Designing a nanobody against a LytTR family regulator

A leucine at the very end of the target chain is the landmark of this site, offering both a greasy side chain and a terminal backbone. The target is a LytTR family transcriptional regulator from Bacillota, possibly just one domain of it, and the binder is a 123-residue nanobody. Every structure and outcome here is computed, and none has been checked by experiment.

Target sequence: MIKVKNKLNETVMISADNILFIEKQKKISLVYTSNRIGKTYKTLYELEAKLGDNFLRVHNSFIVNLDKIRRIREVSRRSYEINFDGYDKAALMSRYKFEEHKHRFPLL

Starting nanobody: QVQLQESGGGLVQAGGSLRLSCTASGRTFSDNAMGWFRQAPGKEREFVATVSWDGIRTDYADSVKGRFTISRDNAKNTVYLQMNSLKPEDTAVYYCAAGMFLRPREEELYDYWGQGTQVTVSS

Computed backbone of the complex, before any changes:
């Protein structure tokens, strides 16, 4: 469970199993699920320490849930786009992070 | 960005063997899982086999398991499908496909496709 603020600035708990990805925007981290976005002042570093092994830091600005990935596509020589089932916003992965972690992306 | 070309199709007698090849142009071959799909006349395209980017993990449709073997040679940018003990039911156009870190049986997730090569198994 991750403690975040909703749109009304109310404290809510988000189950890690519902998280698609997390995006750093300036001083806040946005926690994306299929039906809501939460906000927290915890850094991606702090969130990494709290989240399970199925979460991966793929970019300075992104943590993704490996269990929720639908597709990865190279979009330039230095970057990859990660898409999630039923969701139109993508996460980005740097080439460095791809090379470091590519063994972790499952083939089913 | 990736172009795939199949070869090695043809006419073969039931019980025979055939080896399909698929050659990729571009450096993205070694980042991709590679798969084979097939489509018989009047049927939907179906999964046949897949091999992971590093060649270690494979998956096969039940209908071909034990008879077909997928492999890859990353130095040659080529994936192979060795087809043994062929049956008339294996008659189809065989398509090579490539994608990154996919669920291997879901064809919609493969980004690159070849033109296909015809395999015909006569009785």
């Amino acid at each position: 469970m991750i403690k975040v603020k909703n749109k009304l600035n109310e404290t809510v708990m988000i189950s890690a199993d519902n998280i698609l990805f997390i995006e750093k925007q300036k001083k806040i981290s946005l926690v994306y699920t299929s039906n809501r976005i939460g906000k927290t002042y915890k850094t991606l570093y702090e969130l990494e320490a709290k989240l399970g092994d199925n979460f991966l830091r793929v970019h300075n600005s992104f943590i993704v849930n490996l269990d929720k990935i639908r597709r990865i596509r190279e979009v330039s020589r230095r970057s990859y786009e990660i898409n999630f089932d039923g969701y139109d916003k993508a996460a980005l992965m740097s080439r460095y992070k791809f090379e470091e972690h590519k063994h972790r992306f499952p083939l089913l | 960005q990736v172009q795939l070309q199949e070869s090695g199709g043809g006419l073969v007698q039931a019980g025979g063997s055939l080896r399909l090849s698929c050659t990729a142009s571009g450096r993205t071959f070694s980042d991709n899982a590679m798969g084979w799909f097939r489509q018989a006349p009047g049927k939907e395209r179906e999964f046949v086999a897949t091999v992971s980017w590093d060649g270690i993990r494979t998956d096969y449709a039940d209908s071909v398991k034990g008879r077909f073997t997928i492999s890859r040679d990353n130095a040659k940018n080529t994936v192979y499908l060795q087809m043994n003990s062929l049956k008339p039911e294996d008659t189809a156009v065989y398509y090579c496909a490539a994608g990154m870190f996919l669920r291997p049986r879901e064809e919609e997730l493969y980004d690159y496709w070849g033109q296909g090569t015809q395999v015909t198994v006569s009785s």

Numbering runs sequentially along each chain, without an antibody scheme. Target residues are labelled as such; all others are the binder's. At the start, M100 and F101 in the CDR3 loop cover a hydrophobic patch around target I72 and F98, while E108 and D111 pair with target R70 and R71. Each variant is compared with the working design, the best so far.

What happens with S52→H and D59→E in CDR2? Prediction: affinity decreases. S52 has no steady contact and D59 only grazes target L108, the terminal leucine, yet the variant cannot be placed with confidence. Either larger side chain may crowd the interface.

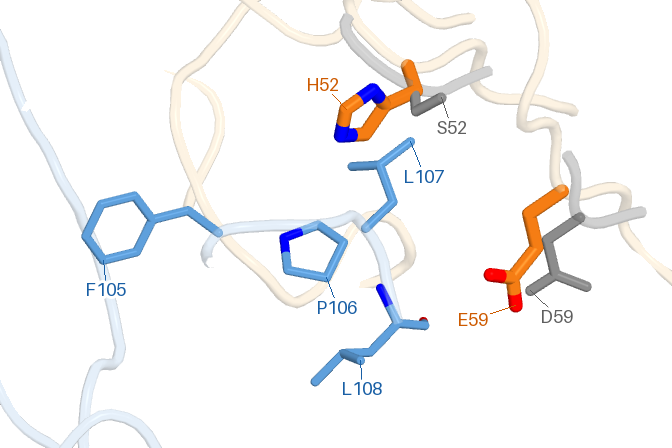
S52→H and D59→E near target L107 and L108, with old side chains gray, new ones orange and target residues blue. Dashes in these pictures mark polar contacts in a single prediction; some don't hold up in repeat predictions, and the text doesn't count them.

How does F101→W in CDR3 fare? Prediction: a loss. F101 rests against target I72, F98 and F105, whereas tryptophan yields no reliable pose. Its double ring is probably too big for this space.

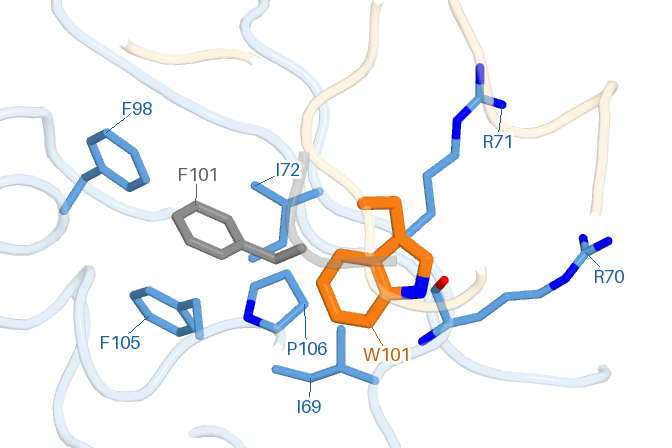
F101→W with target I72, F98 and F105.

What about F101→L with L109→M, both in CDR3? Prediction: affinity is essentially unchanged. L101 trades the ring's packing for a backbone hydrogen bond with target L108, and M109 only brushes target R70, where leucine packs. New packing appears elsewhere, but R103 loses its salt bridge to target D85. These shifts may cancel, and the starting design stays.

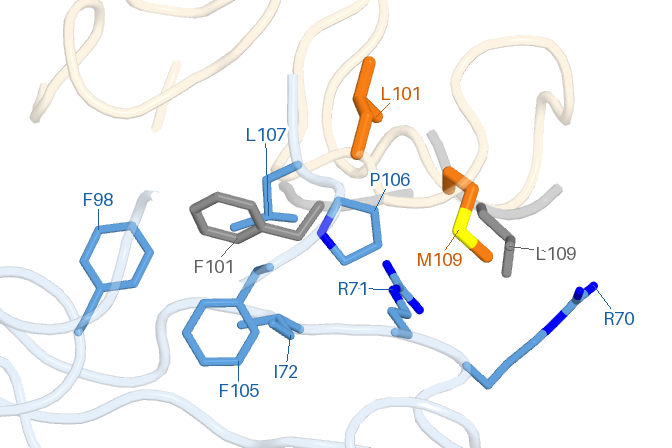
F101→L and L109→M with target R70, I72 and F98.

What do L102→R and E108→D do in CDR3? Prediction: a large gain. L102 hardly reaches the target, but R102 hydrogen-bonds to the backbone of target D67 and I69, packs against target I69 and pairs backbone to backbone with target R70. Arginine's long, donor-rich side chain suits exposed carbonyls where a helix ends. D108 retains the salt bridge to target R70, M100 gains a backbone bond with target I72, and F101 shifts toward target R71. The contacts suggest arginine contributes most, though it is not tested alone. Both substitutions enter the working design.

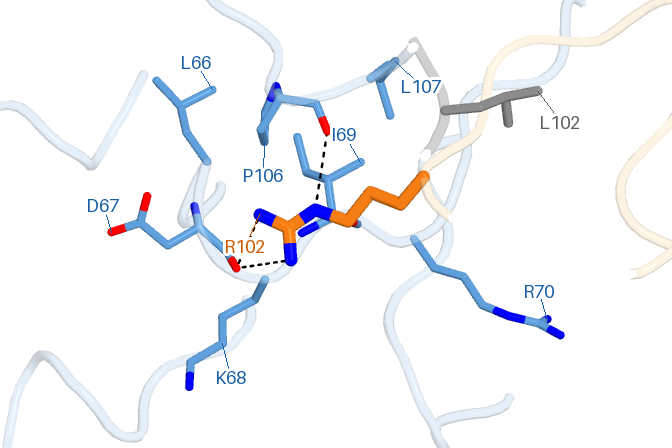
L102→R with target D67, I69 and R70.

What follows from S52→Y in CDR2 and E106→L in CDR3? Prediction: affinity decreases sharply. In the working design, S52 touches target L108 and E106 forms a salt bridge with target R70. The variant has no dependable pose, perhaps through crowding by tyrosine, removal of the charge, or both.

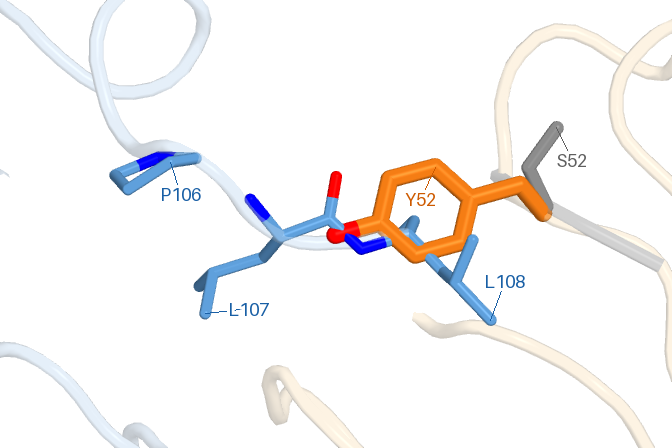
S52→Y on the earlier design's pose, near target L107 and L108.

How do F101→Y and Y112→F in CDR3 compare? Prediction: a large loss. F101 now lies against target R71 and L108, while Y112 just skims target E74. No convincing pose emerges. The added hydroxyl at 101 may fit poorly, but the one removed from 112 could also matter.

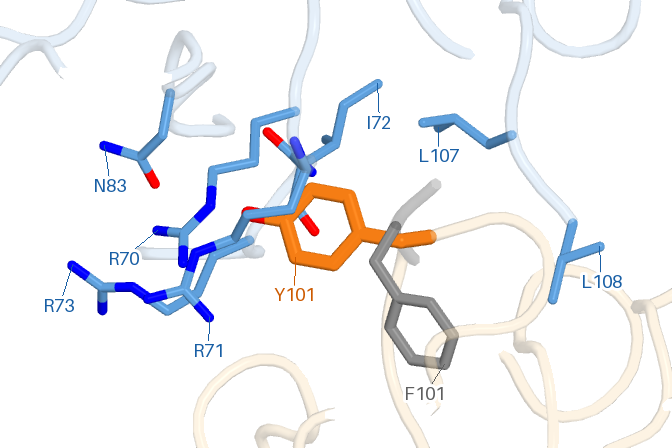
F101→Y on the earlier design's pose, with target R71 and L108.

What does A33→Y do in CDR1? Prediction: affinity falls steeply. The methyl group of A33 packs against target L108, and with tyrosine the binder's placement becomes uncertain. There seems to be little spare room beside the terminal leucine.

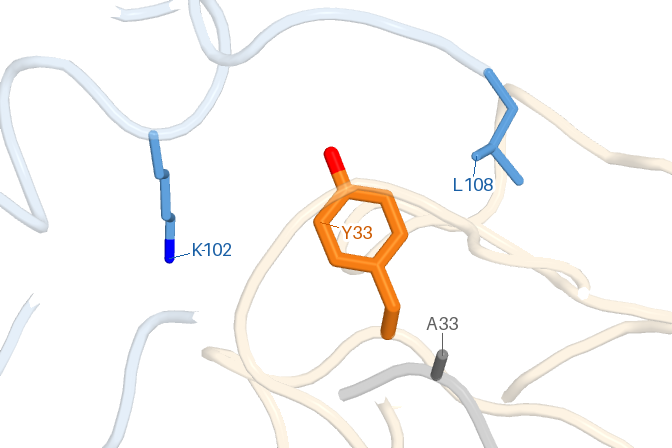
A33→Y with target K102 and L108.

What comes of R102→S and Y112→F in CDR3? Prediction: a large loss. The model no longer settles on a pose. Serine is too short to replace arginine's bonds to target D67 and I69, a plausible cause, although Y112→F appears in both this and an earlier loss.

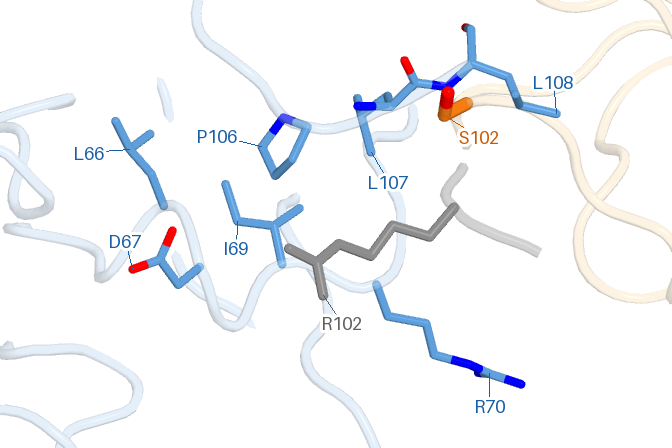
R102→S on the earlier design's pose, with target D67, I69 and R70.

What about D31→N in CDR1 with F101→L in CDR3? Prediction: affinity increases. N31 still packs on target F98, giving up a salt bridge with target K102 but also shedding a like charge near target E99. L101 keeps the backbone bond with target L108 without the ring's packing, and the E106 salt bridge disappears. Charge relief and an easier fit may outweigh these costs, but neither substitution is isolated. Both are carried forward.

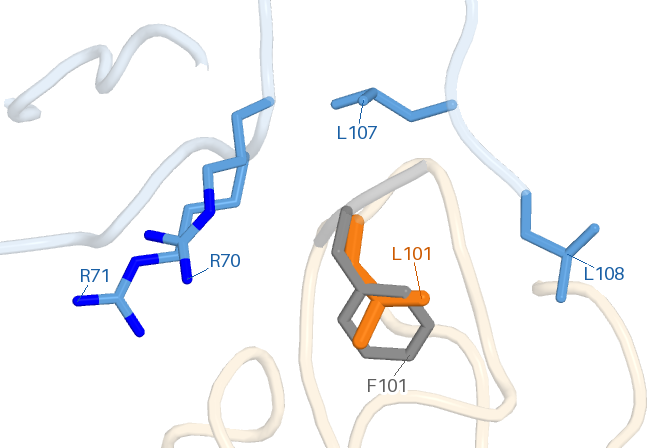
F101→L with target R71 and L108.

How do R27→K in CDR1 and L109→D in CDR3 fare? Prediction: affinity drops markedly. R27 forms a salt bridge with target E74, close to the like charge of target R77, and L109 lies against target R70. The variant lacks a trustworthy pose. Lysine preserves the charge, so losing leucine's nonpolar surface may be the greater disruption.

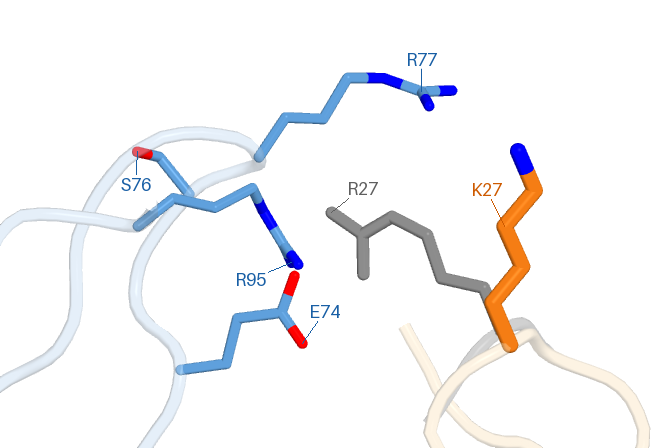
R27→K on the earlier design's pose, with target E74 and R77.

What happens with M100→V and R103→S in CDR3? Prediction: a loss. V100 keeps the backbone bond and packing with target I72 and touches target L107, but lets go of target Y80 and F98. S103 escapes a like charge near target R70 yet forfeits the salt bridge with target D85. New polar contacts from N31 and E106 apparently do not compensate.

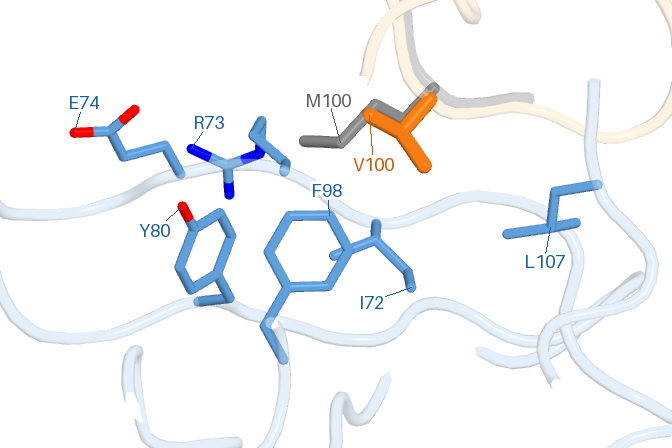
M100→V with target I72, Y80 and F98.

What is the effect of L101→F and L109→F in CDR3? Prediction: a large decrease in affinity. L101 bonds to the backbone of target L108 and L109 packs on target R70, but the two rings leave the pose unresolved. Earlier designs accommodate F101, which casts suspicion on the ring at 109 or on the combination.

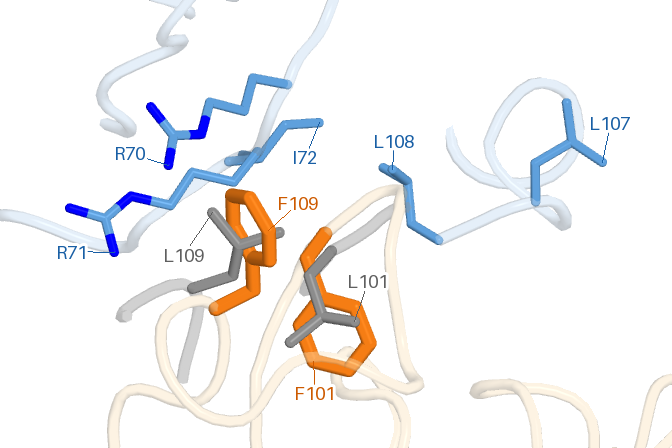
L101→F and L109→F with target R70, R71 and L108.

How does A33→S in CDR1 compare? Prediction: affinity decreases. Serine replaces alanine's packing on target L108 with a hydrogen bond to that residue's backbone, while R57 loses its bond to the backbone of target L107. A new hydrogen bond need not help when other contacts go, and this position appears to prefer a small nonpolar group.

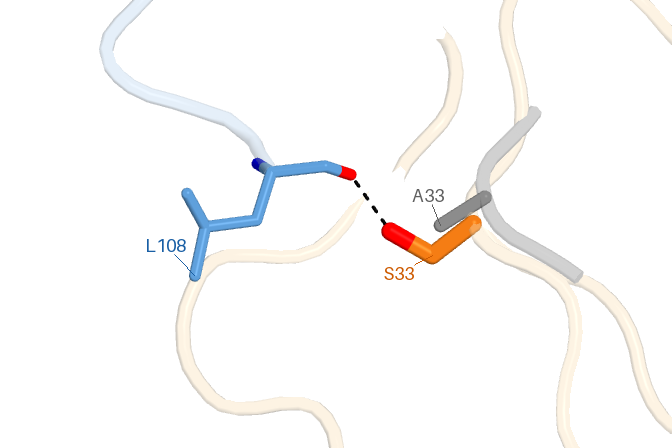
A33→S with target L108.

What do L101→Y and R102→E do in CDR3? Prediction: a large loss. R102 here bonds to the backbone of target L66, D67, I69 and P106, and the variant finds no secure placement. Glutamate cannot donate hydrogen bonds to carbonyls, and tyrosine may add crowding, so either could be responsible.

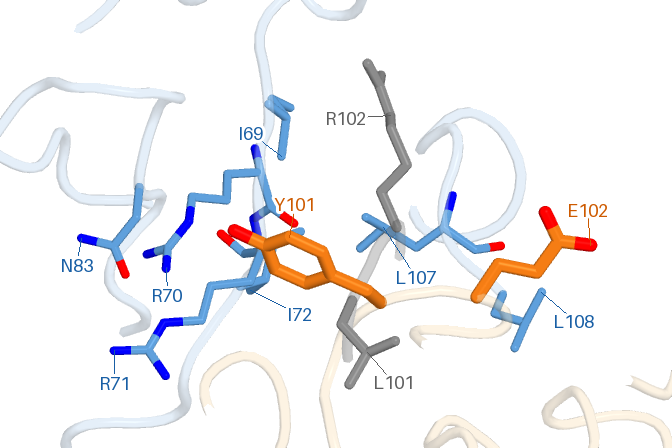
L101→Y and R102→E on the earlier design's pose, with target I69, R70 and L108.

What about A33→M in CDR1 with L101→Y in CDR3? Prediction: affinity decreases greatly. A33 and L101 both meet target L108, and enlarging them together leaves no credible pose. Crowding around the terminal leucine is a reasonable inference, though the shares cannot be separated.

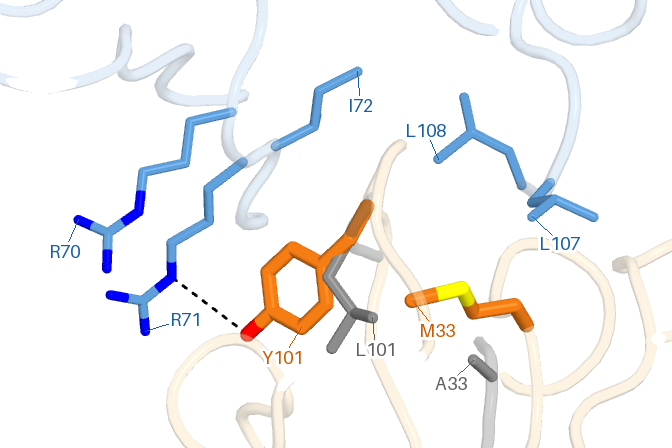
A33→M and L101→Y with target R71, L107 and L108.

How does M100→V in CDR3 fare alone? Prediction: a loss. Valine retains the backbone bond with target I72, packs on target I72 and F98, and adds target L107, but misses target Y80. Both valine variants lack that contact, suggesting that methionine's length and flexibility matter.

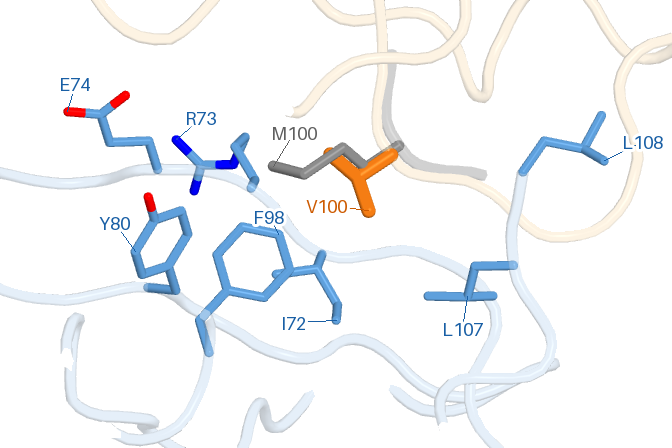
M100→V with target I72, Y80, F98 and L107.

What follows from R27→K in CDR1 and R102→W in CDR3? Prediction: a large loss. The pose becomes unreliable. Rigid tryptophan is unlikely to reproduce arginine's bonds to the backbone around target D67 and I69, though lysine may also weaken the pairing of position 27 with target E74.

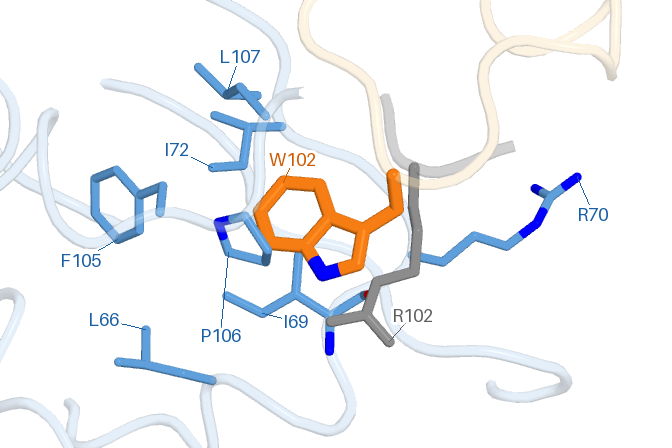
R102→W with target L66, I69 and P106.

What does N32→Y do in CDR1? Prediction: affinity increases. N32 has no lasting target contact, and Y32 only grazes target E74, while neighboring N31 gains a hydrogen bond to target K102. The ring may steady the loop, but its own contacts do not explain the gain. The substitution is kept.

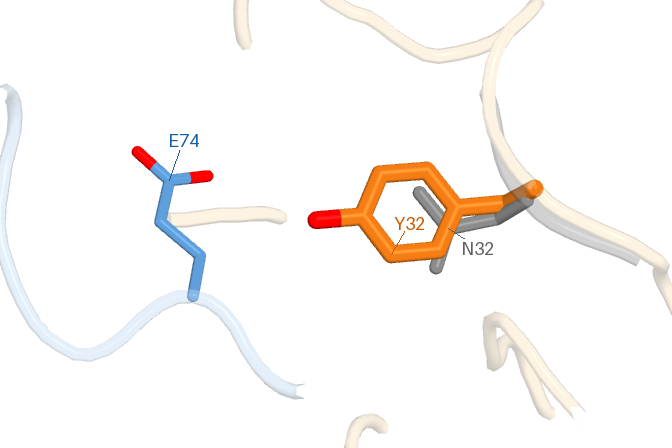
N32→Y with target E74.

This last variant is the best overall. It carries D31→N, N32→Y, F101→L, L102→R and E108→D, with a confidently modelled interface and a large predicted gain over the start.

Final nanobody: QVQLQESGGGLVQAGGSLRLSCTASGRTFSNYAMGWFRQAPGKEREFVATVSWDGIRTDYADSVKGRFTISRDNAKNTVYLQMNSLKPEDTAVYYCAAGMLRRPREEDLYDYWGQGTQVTVSS

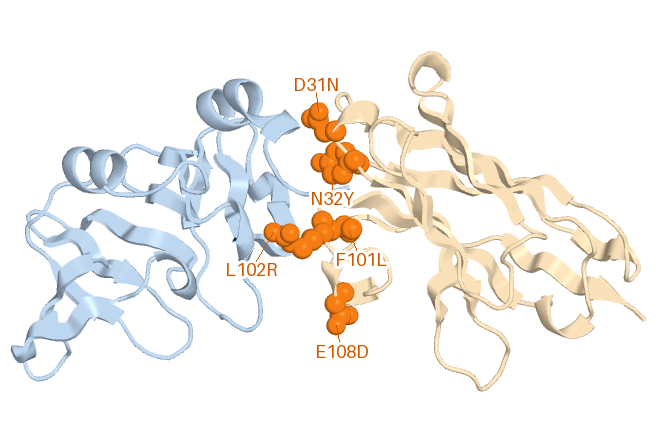
The final complex, with the target pale blue, the binder pale orange and side chains that differ from the start as orange spheres.

The predictions favor a CDR3 that engages the target's backbone. Arginine at 102 reaches the carbonyls of target L66, D67 and I69, while the main chain at 100, 101 and 102 bonds with target I72, L108 and R70, respectively. Long, flexible methionine at 100 covers target I72, Y80 and F98. Around these, the favored design sets acidic E106 and D111 against target R70 and R71, L109 along target R70, and R103 against target D85. In CDR1, it has neutral asparagine at 31 and tyrosine at 32.

Near target L108, the predictions favor modest side chains: alanine at 33, serine at 52 and leucine at 101. They argue against bulk or polarity at 33, tryptophan at 101 and valine at 100. With less certainty, because the evidence comes from paired substitutions, they also discourage rings at 52, tyrosine at 101, an acid or ring at 109, and replacing the arginine at 102.